Researcher: The target is a plasmid stabilization system protein from Desulfovibrionaceae.

Target sequence: MQIRFSPESVEDLKCLYEFIAEHDMDAARATALNLKSAINRFADFPHIGHPLDDLVGVREFVFGRYVIRYMVKEGFVYVLRVWHGREDR

Starting antibody Fv, numbered sequentially along each chain: VH: QVQLVQSGAEVKKPGASVKVSCKASGYTFRNYAINWMRQAPGQGLEWMGWITPSTGETKYADKFQGRVTFTLDTSISTAYMELSRLRSDDTAVYYCARLGGGVYDFFDYWGQGTLVTVSS VL: DVVMTQSPLSLPVTLGQPASISCRSSQSLLITSLGNLLHWYLQKPGQSPQLLIYKASNRASGVPDRFSGSGSGTDFTLKISRVEAEDVGVYYCMQTLQAPITFGQGTKLEIK

Here is the predicted structure of the unmutated complex.
């Protein structure tokens, strides 16, 4: 399946990268690679995220301190949001 | 309790088709992909692909592309695997299995297996 | 495709002795925040495969502590500290890093 990103998720990823890079550029690069690897698995395993009862068709995948919210659509996975952990909801 | 119950053994001639059923119970069927594997006598396990009960989308291993079709009947929580143009080397036990969600991305529940024998 | 290579393919063991099975992948199975996407199954004679170890080192529920898994990246090991008669069967490693999902060839454990 193809993977597509909402404008919000693109901005989420950019903000996450920039926040980490202010403190540790190597950590920012490593985080970006790990997130890419985790998201790319949705193309092969679109159902590994936990389904949300209150948002039909929406799933969340917990990845370390991150939460990736996505949908499985007609022939593609649509990444909706990427949040850093606990209090940024 | 989660259960996957498969249809019974089948004997087929070369060139025929076979359709194996996998009835799920004990969980929300639409939430988990059903994967299909096979195992020829004395051989290892081979992944055939998956079907998504939520959307009906499928992925087939390249080896089976064009010969295998996965379908669903969601009203009875049942998945089907149909293999066409059978050959003698399609003789195998066919398994359905559920791929777990979240951090459990492995096959957590398996059907009992369905022996399909292809012989002249 | 990720190629999974097990050794040995045949493993005769005396009851009560240790056993060790190796699994090697053609590429790293590690995603740092997820762990190693490598799992071990036992298929007892006439049965469906049963999960033993997930993510390289985590025992599945109900699996005796004589089973342990180790390794990271491309090299993984399943160990049985004291083989019992009920451990007879074929052991498979399996990866879930990417499709197609692939298995090792299997290791047949027998009591000699």
């Amino acid at each position: 399946m193809q993977i597509r990103f909402s404008p919000e998720s693109v901005e989420d990823l950019k903000c996450l990268y920039e926040f980490i890079a202010e403190h540790d550029m190597d950590a920012a690069r490593a985080t970006a690679l790990n997130l890419k690897s985790a998201i790319n698995r949705f193309a092969d395993f679109p159902h590994i995220g936990h389904p949300l009862d209150d948002l039909v068709g929406v799933r969340e995948f917990v990845f370390g301190r991150y939460v990736i919210r996505y949908m499985v659509k007609e022939g593609f996975v649509y990444v909706l949001r990427v949040w850093h952990g606990r209090e940024d909801r | 309790q989660v259960q996957l119950v498969q249809s019974g053994a089948e004997v087929k001639k070369p060139g025929a088709s076979v359709k194996v059923s996998c009835k799920a119970s004990g969980y929300t069927f639409r939430n988990y992909a059903i994967n299909w594997m096979r195992q020829a006598p004395g051989q290892g396990l081979e992944w055939m692909g998956w079907i998504t009960p939520s959307t009906g989308e499928t992925k087939y291993a390249d080896k089976f592309q064009g010969r295998v079709t996965f379908t669903l009947d969601t009203s009875i929580s049942t998945a089907y695997m149909e293999l066409s143009r059978l050959r003698s080397d399609d003789t195998a036990v066919y398994y359905c299995a559920r791929l777990g969600g979240g951090v459990y991305d492995f096959f957590d529940y398996w059907g009992q297996g369905t022996l399909v024998t292809v012989s002249s | 495709d990720v190629v999974m290579t097990q050794s040995p393919l045949s493993l005769p063991v005396t009851l009560g002795q240790p056993a060790s099975i190796s699994c090697r992948s053609s590429q790293s199975l590690l995603i740092t925040s997820l762990g190693n996407l490598l799992h071990w199954y036992l298929q007892k004679p006439g049965q469906s495969p049963q999960l033993l170890i997930y993510k390289a080192s985590n025992r599945a529920s109900g699996v005796p502590d004589r089973f342990s898994g180790s390794g990271s990246g491309t090299d993984f090991t399943l160990k049985i500290s004291r083989v019992e008669a009920e451990d007879v069967g074929v052991y498979y490693c399996m990866q879930t890093l990417q499709a197609p999902i692939t298995f090792g060839q299997g290791t047949k454990l027998e009591i000699k």

Modeller: Every structure and binding outcome here is a computed prediction, and none is measured.

Researcher: What does heavy R30H/light A99K do?

Modeller: Predicted affinity decreases sharply, so the starting design stays. Heavy Arg30 in CDR-H1 only grazes target Val56, Gly57 and Arg59, while light Ala99 in CDR-L3 rests against target Asp44 and hydrogen-bonds to it through its backbone. The mutant has no reliable pose, and the two edits' effects cannot be separated here.

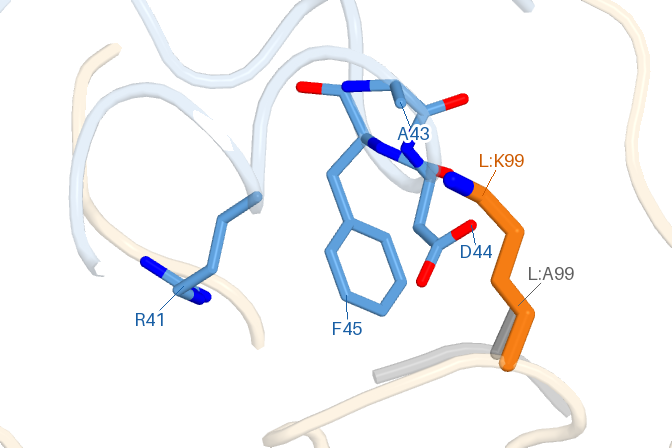
Light A99K is overlaid on the earlier pose near target Arg41, Ala43, Asp44 and Phe45, with the old side chain gray, the new one orange and target residues blue. In every panel, a dashed line is a polar contact in that particular model; the text follows the consensus of the predictions, so the two can differ.

Researcher: And heavy S54A/light I31N?

Modeller: Predicted binding is reduced relative to the start. Heavy Ser54 in CDR-H2 hydrogen-bonds to target His47, and light Ile31 in CDR-L1 lies against target Ser37 and Arg41. Removing the hydroxyl or replacing a hydrophobic side chain with an amide could each be costly, but the mutant's placement is too uncertain to tell. Neither edit is kept.

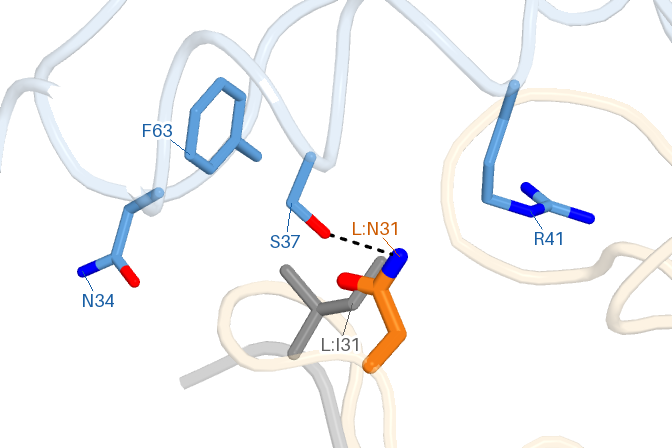
Light I31N is shown with target Asn34, Ser37, Arg41 and Phe63.

Researcher: What about heavy A33L/light I31N?

Modeller: This is a large predicted loss, and the start remains in place. Heavy Ala33 in CDR-H1 sits against target His47, where leucine may be too bulky. With no dependable pose, and light Ile31 also replaced, that is only an inference.

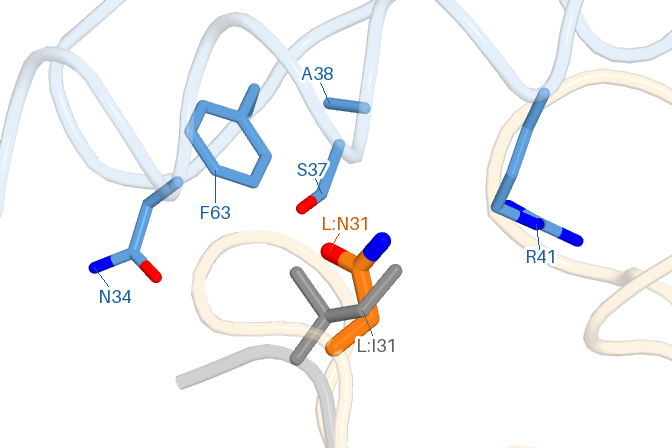
Light I31N is overlaid on the earlier pose beside target Asn34, Ser37, Arg41 and Phe63.

Researcher: How does light S33Y fare?

Modeller: Predicted affinity increases, making this the best design so far. Serine at this CDR-L1 position touches target Phe63, whereas tyrosine also reaches Gly64, and the broader coverage plausibly helps. Elsewhere, heavy Thr55 meets target Val72, and target Arg41 gains a hydrogen bond with the light Leu97 backbone while losing contact with light Leu37.

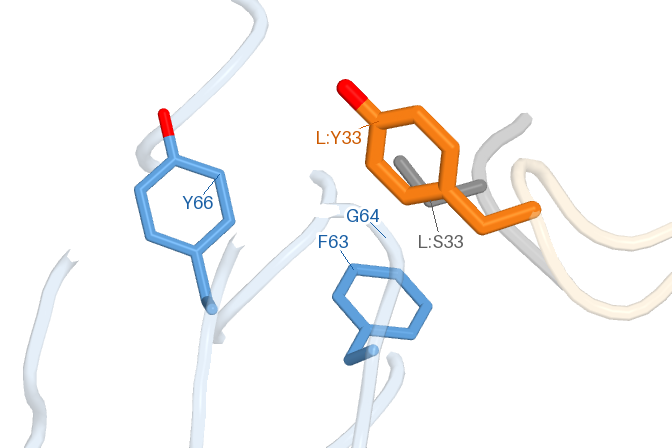
Light S33Y is shown with target Phe63, Gly64 and Tyr66.

Researcher: From there, what does light Y33N do?

Modeller: Predicted binding is reduced, so tyrosine stays. Asparagine still touches target Phe63 and Gly64, and light Ile31 adds a contact with Phe63, so the contacts do not explain the loss.

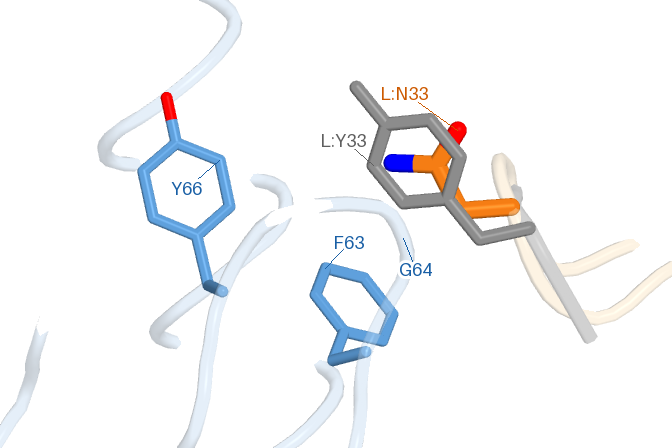
Light Y33N appears beside target Phe63, Gly64 and Tyr66.

Researcher: And heavy G101N?

Modeller: It brings a predicted gain and is carried forward. This CDR-H3 glycine has no consistent contact with the target, while asparagine rests against target Ile48. A side chain here probably fills unused space, enough to outweigh heavy Thr55 parting from target Val72.

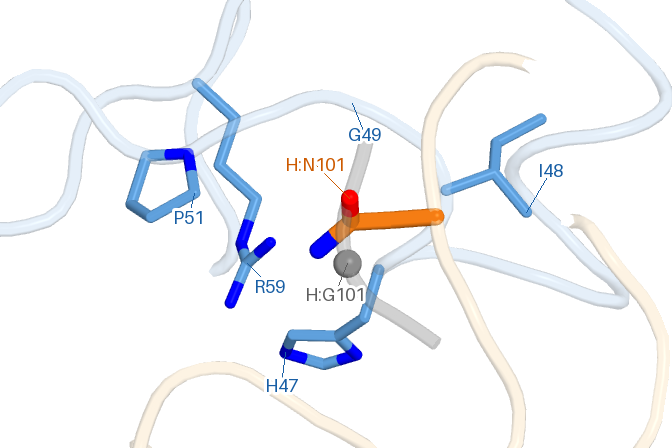
Heavy G101N is shown with target His47, Ile48, Gly49, Pro51 and Arg59.

Researcher: What about its neighbour, heavy G102T?

Modeller: Predicted affinity decreases, and glycine is retained. Both residues make the same backbone-to-backbone hydrogen bond with target Ile48, so no lost contact accounts for it. Branched threonine may strain a loop shape that glycine adopts easily.

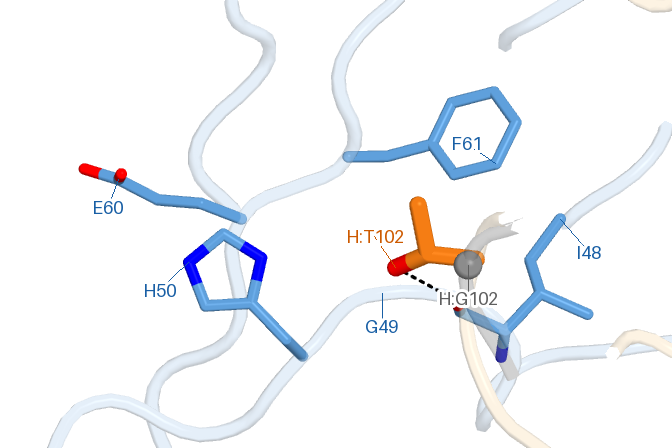
Heavy G102T is shown with target Ile48, Gly49, His50, Glu60 and Phe61.

Researcher: How does heavy N31V/light Q98W compare?

Modeller: The pair gives a predicted loss and is dropped. In CDR-H1, valine keeps heavy Asn31's contact with target Pro51 but loses its backbone hydrogen bond to target Arg59. In CDR-L3, light Gln98 skims target Asp44 and Phe45, and tryptophan, for all its size, only skims Phe45. The missing bond may matter, though either edit could be responsible.

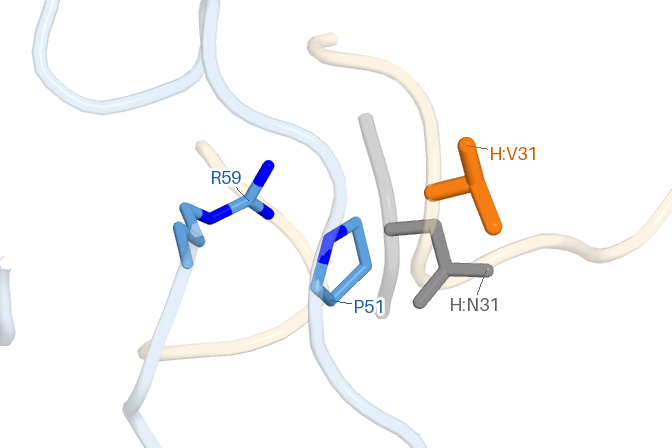
Heavy N31V appears beside target Pro51 and Arg59.

Researcher: And light Q98E alone?

Modeller: Predicted binding is reduced, so glutamine stays. Glutamate has the same marginal contact with target Asp44 and Phe45. Since the shape hardly changes, a negative charge near Asp44 is a plausible cause.

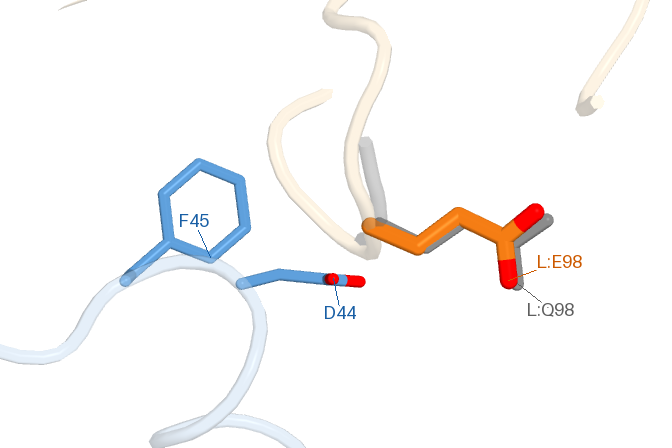
Light Q98E is shown with target Asp44 and Phe45.

Researcher: What does heavy T52D do?

Modeller: Predicted binding is improved, and this mutant becomes the best design so far. The CDR-H2 threonine lies against target His47 and hydrogen-bonds to it, whereas aspartate only brushes target His47 and Arg59. The contacts alone do not explain the gain. A negative charge may suit the surroundings of Arg59, although no salt bridge is modelled.

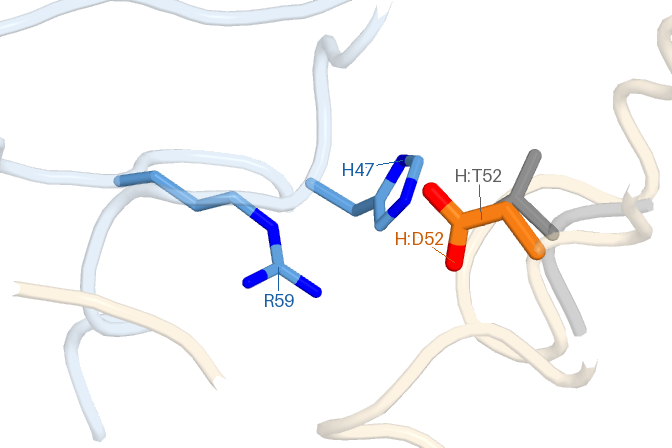
Heavy T52D is shown with target His47 and Arg59.

Researcher: What about light Y33D?

Modeller: Predicted binding is essentially unchanged, and tyrosine is kept. Aspartate still touches target Phe63 and Gly64, adding a hydrogen bond to target Asn34 and a backbone-to-backbone one with Gly64. Nearby, light Thr32 trades packing against Asn34 for a backbone hydrogen bond, and light Ile31 meets target Ser37. Target Arg41 gains light Leu34 but loses its bond to light Leu97. The new polar contacts may just offset the missing ring and the cost of taking a charge out of water.

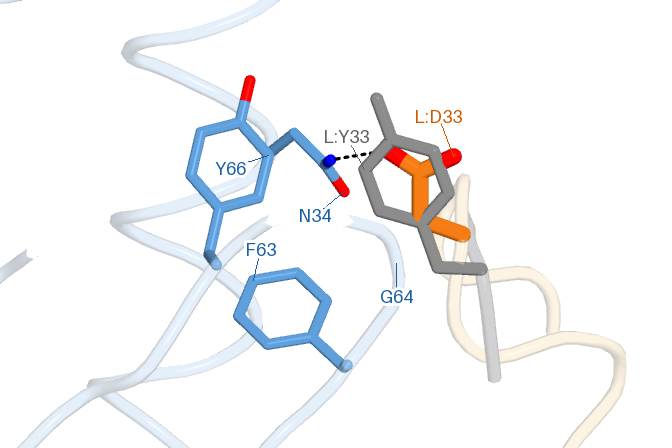
Light Y33D is shown with target Asn34, Phe63, Gly64 and Tyr66.

Researcher: And heavy N101R/light I31L?

Modeller: Predicted affinity stays about level, so neither edit is adopted. Heavy Asn101 now touches target Ile48 and hydrogen-bonds to target His50. Arginine does both, but brings a positive charge close to target Arg59. Light Ile31 lies against target Arg41 and Phe63, while leucine only grazes Ser37 and Arg41. Light Tyr33 shifts from target Gly64 toward Asn34 and Ser37, and light Thr32 and Leu34 lose packing. These changes may cancel out.

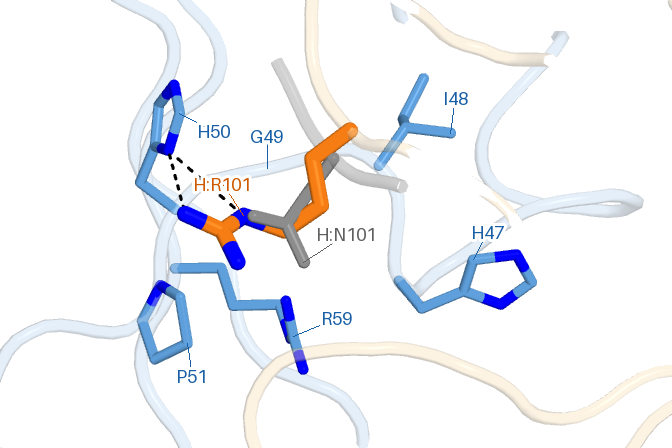
Heavy N101R is shown with target His47, Ile48, His50 and Arg59.

Researcher: How does light Y33N fare on the current design?

Modeller: This time predicted binding is about unchanged, and tyrosine remains. Asparagine holds the contacts with target Phe63 and Gly64 and adds a backbone-to-backbone hydrogen bond with Gly64, while light Leu97 loses its bond to target Arg41. The Gly64 bond, absent from the earlier asparagine mutant, might be why the edit is now tolerated.

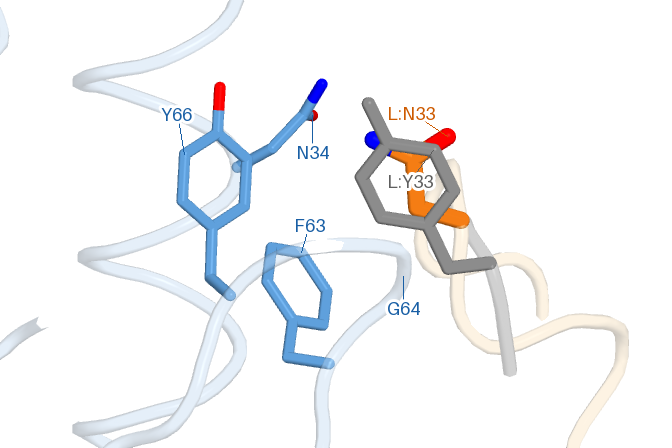
Light Y33N appears beside target Asn34, Phe63, Gly64 and Tyr66.

Researcher: What about heavy N101T/light Q98I?

Modeller: There is no clear predicted gain or loss, and the pair is set aside. Threonine keeps the contact with target Ile48 without the hydrogen bond to His50. Isoleucine, like glutamine, hardly reaches target Asp44 and Phe45, and light Leu97 again loses its bond to target Arg41. The His50 bond looks dispensable, unless the second edit compensates.

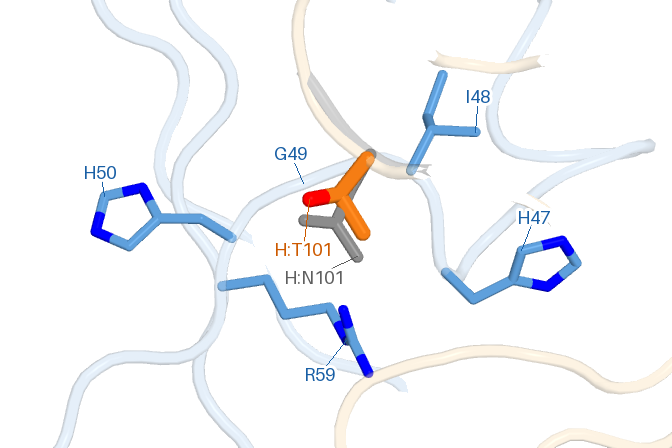
Heavy N101T is shown with target His47, Ile48, His50 and Arg59.

Researcher: And heavy A33Y?

Modeller: Predicted affinity decreases, so alanine stays. Tyrosine extends the contact from target His47 to Pro46, but its neighbours rearrange. Heavy Trp50 leaves His47, heavy Asp105 turns to His47 and gives up its salt bridge with target Arg41, and light Leu37 also loses Arg41. The ring seems to displace more useful interactions than it adds.

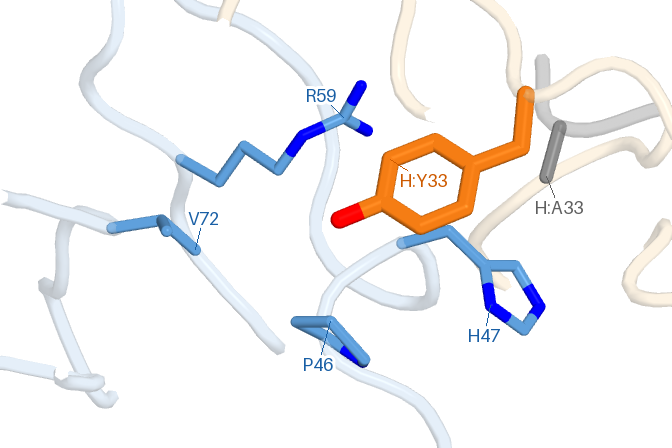
Heavy A33Y is shown with target Pro46, His47, Arg59 and Val72.

Researcher: What does heavy N101L/V103Q do?

Modeller: Predicted affinity increases, and both CDR-H3 edits are kept. Leucine retains the contact with target Ile48 and replaces asparagine's hydrogen bond to target His50 with nonpolar packing. Heavy Val103 has no stable target contact, whereas the longer, polar glutamine hydrogen-bonds to the backbone of target Val62. Either edit, or both, could supply the gain.

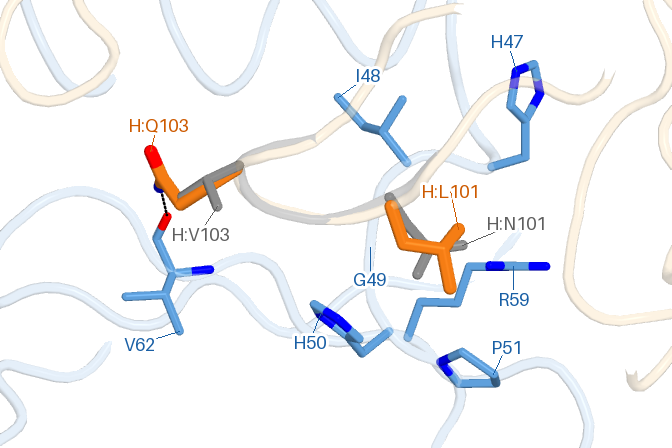
Heavy N101L/V103Q is shown with target His47, Ile48, His50, Arg59 and Val62.

Researcher: And light A99K on its own?

Modeller: Predicted binding is greatly reduced, and alanine stays. Lysine preserves both the packing and the backbone hydrogen bond with target Asp44, so the contacts leave the loss unexplained. It forms no salt bridge despite the opposite charge, and may be too long for the site. This edit could also account for much of the loss with heavy R30H/light A99K.

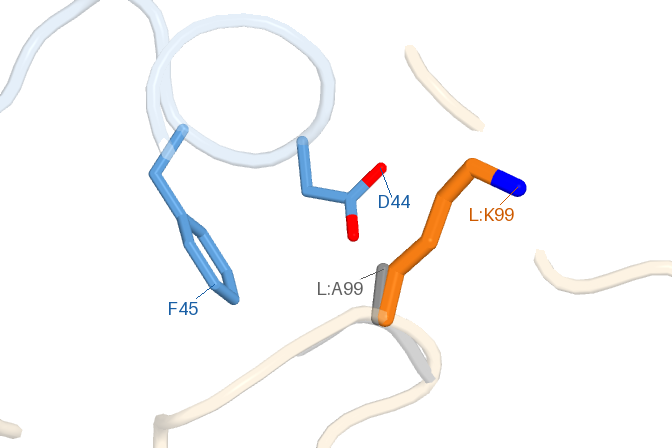
Light A99K appears beside target Asp44 and Phe45.

Researcher: Which design ranks highest overall?

Modeller: The one carrying heavy T52D/G101L/V103Q and light S33Y, a large predicted gain over the start, with a confidently modelled interface.

Its sequence: VH: QVQLVQSGAEVKKPGASVKVSCKASGYTFRNYAINWMRQAPGQGLEWMGWIDPSTGETKYADKFQGRVTFTLDTSISTAYMELSRLRSDDTAVYYCARLGLGQYDFFDYWGQGTLVTVSS VL: DVVMTQSPLSLPVTLGQPASISCRSSQSLLITYLGNLLHWYLQKPGQSPQLLIYKASNRASGVPDRFSGSGSGTDFTLKISRVEAEDVGVYYCMQTLQAPITFGQGTKLEIK

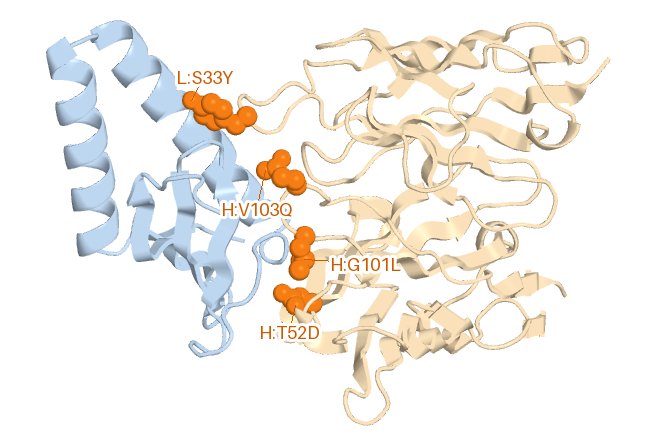
The whole final complex is shown with the target pale blue, the binder pale orange and the side chains that differ from the start as orange spheres.

Researcher: What does this target want from a binder?

Modeller: The predictions favor a CDR-H3 fitted closely around target Ile48. That means a side chain at heavy 101 that reaches it, glycine at heavy 102 for the backbone hydrogen bond, and heavy Asp105 bridging to target Arg41. Heavy Leu101 paired with Gln103, which reaches the target Val62 backbone, does best. Around target His47 and Arg59, they favor small heavy Ala33 and acidic heavy Asp52, with heavy Trp50 and Asn31 keeping their contacts.

On the light chain, the modelled interface places hydrophobic Ile31 and Leu34 against target Phe63, and Ile101 against target Phe45. Light 33 does best when it covers both target Phe63 and Gly64. Tyrosine serves, while aspartate or asparagine matches it in models where their backbone also bonds to Gly64.

The predictions argue against lysine in place of the small light Ala99 above all, and also against bulk at heavy 33, threonine at heavy 102 and a negative charge at light 98. Added contacts alone do not ensure a predicted gain, especially when they disturb existing ones.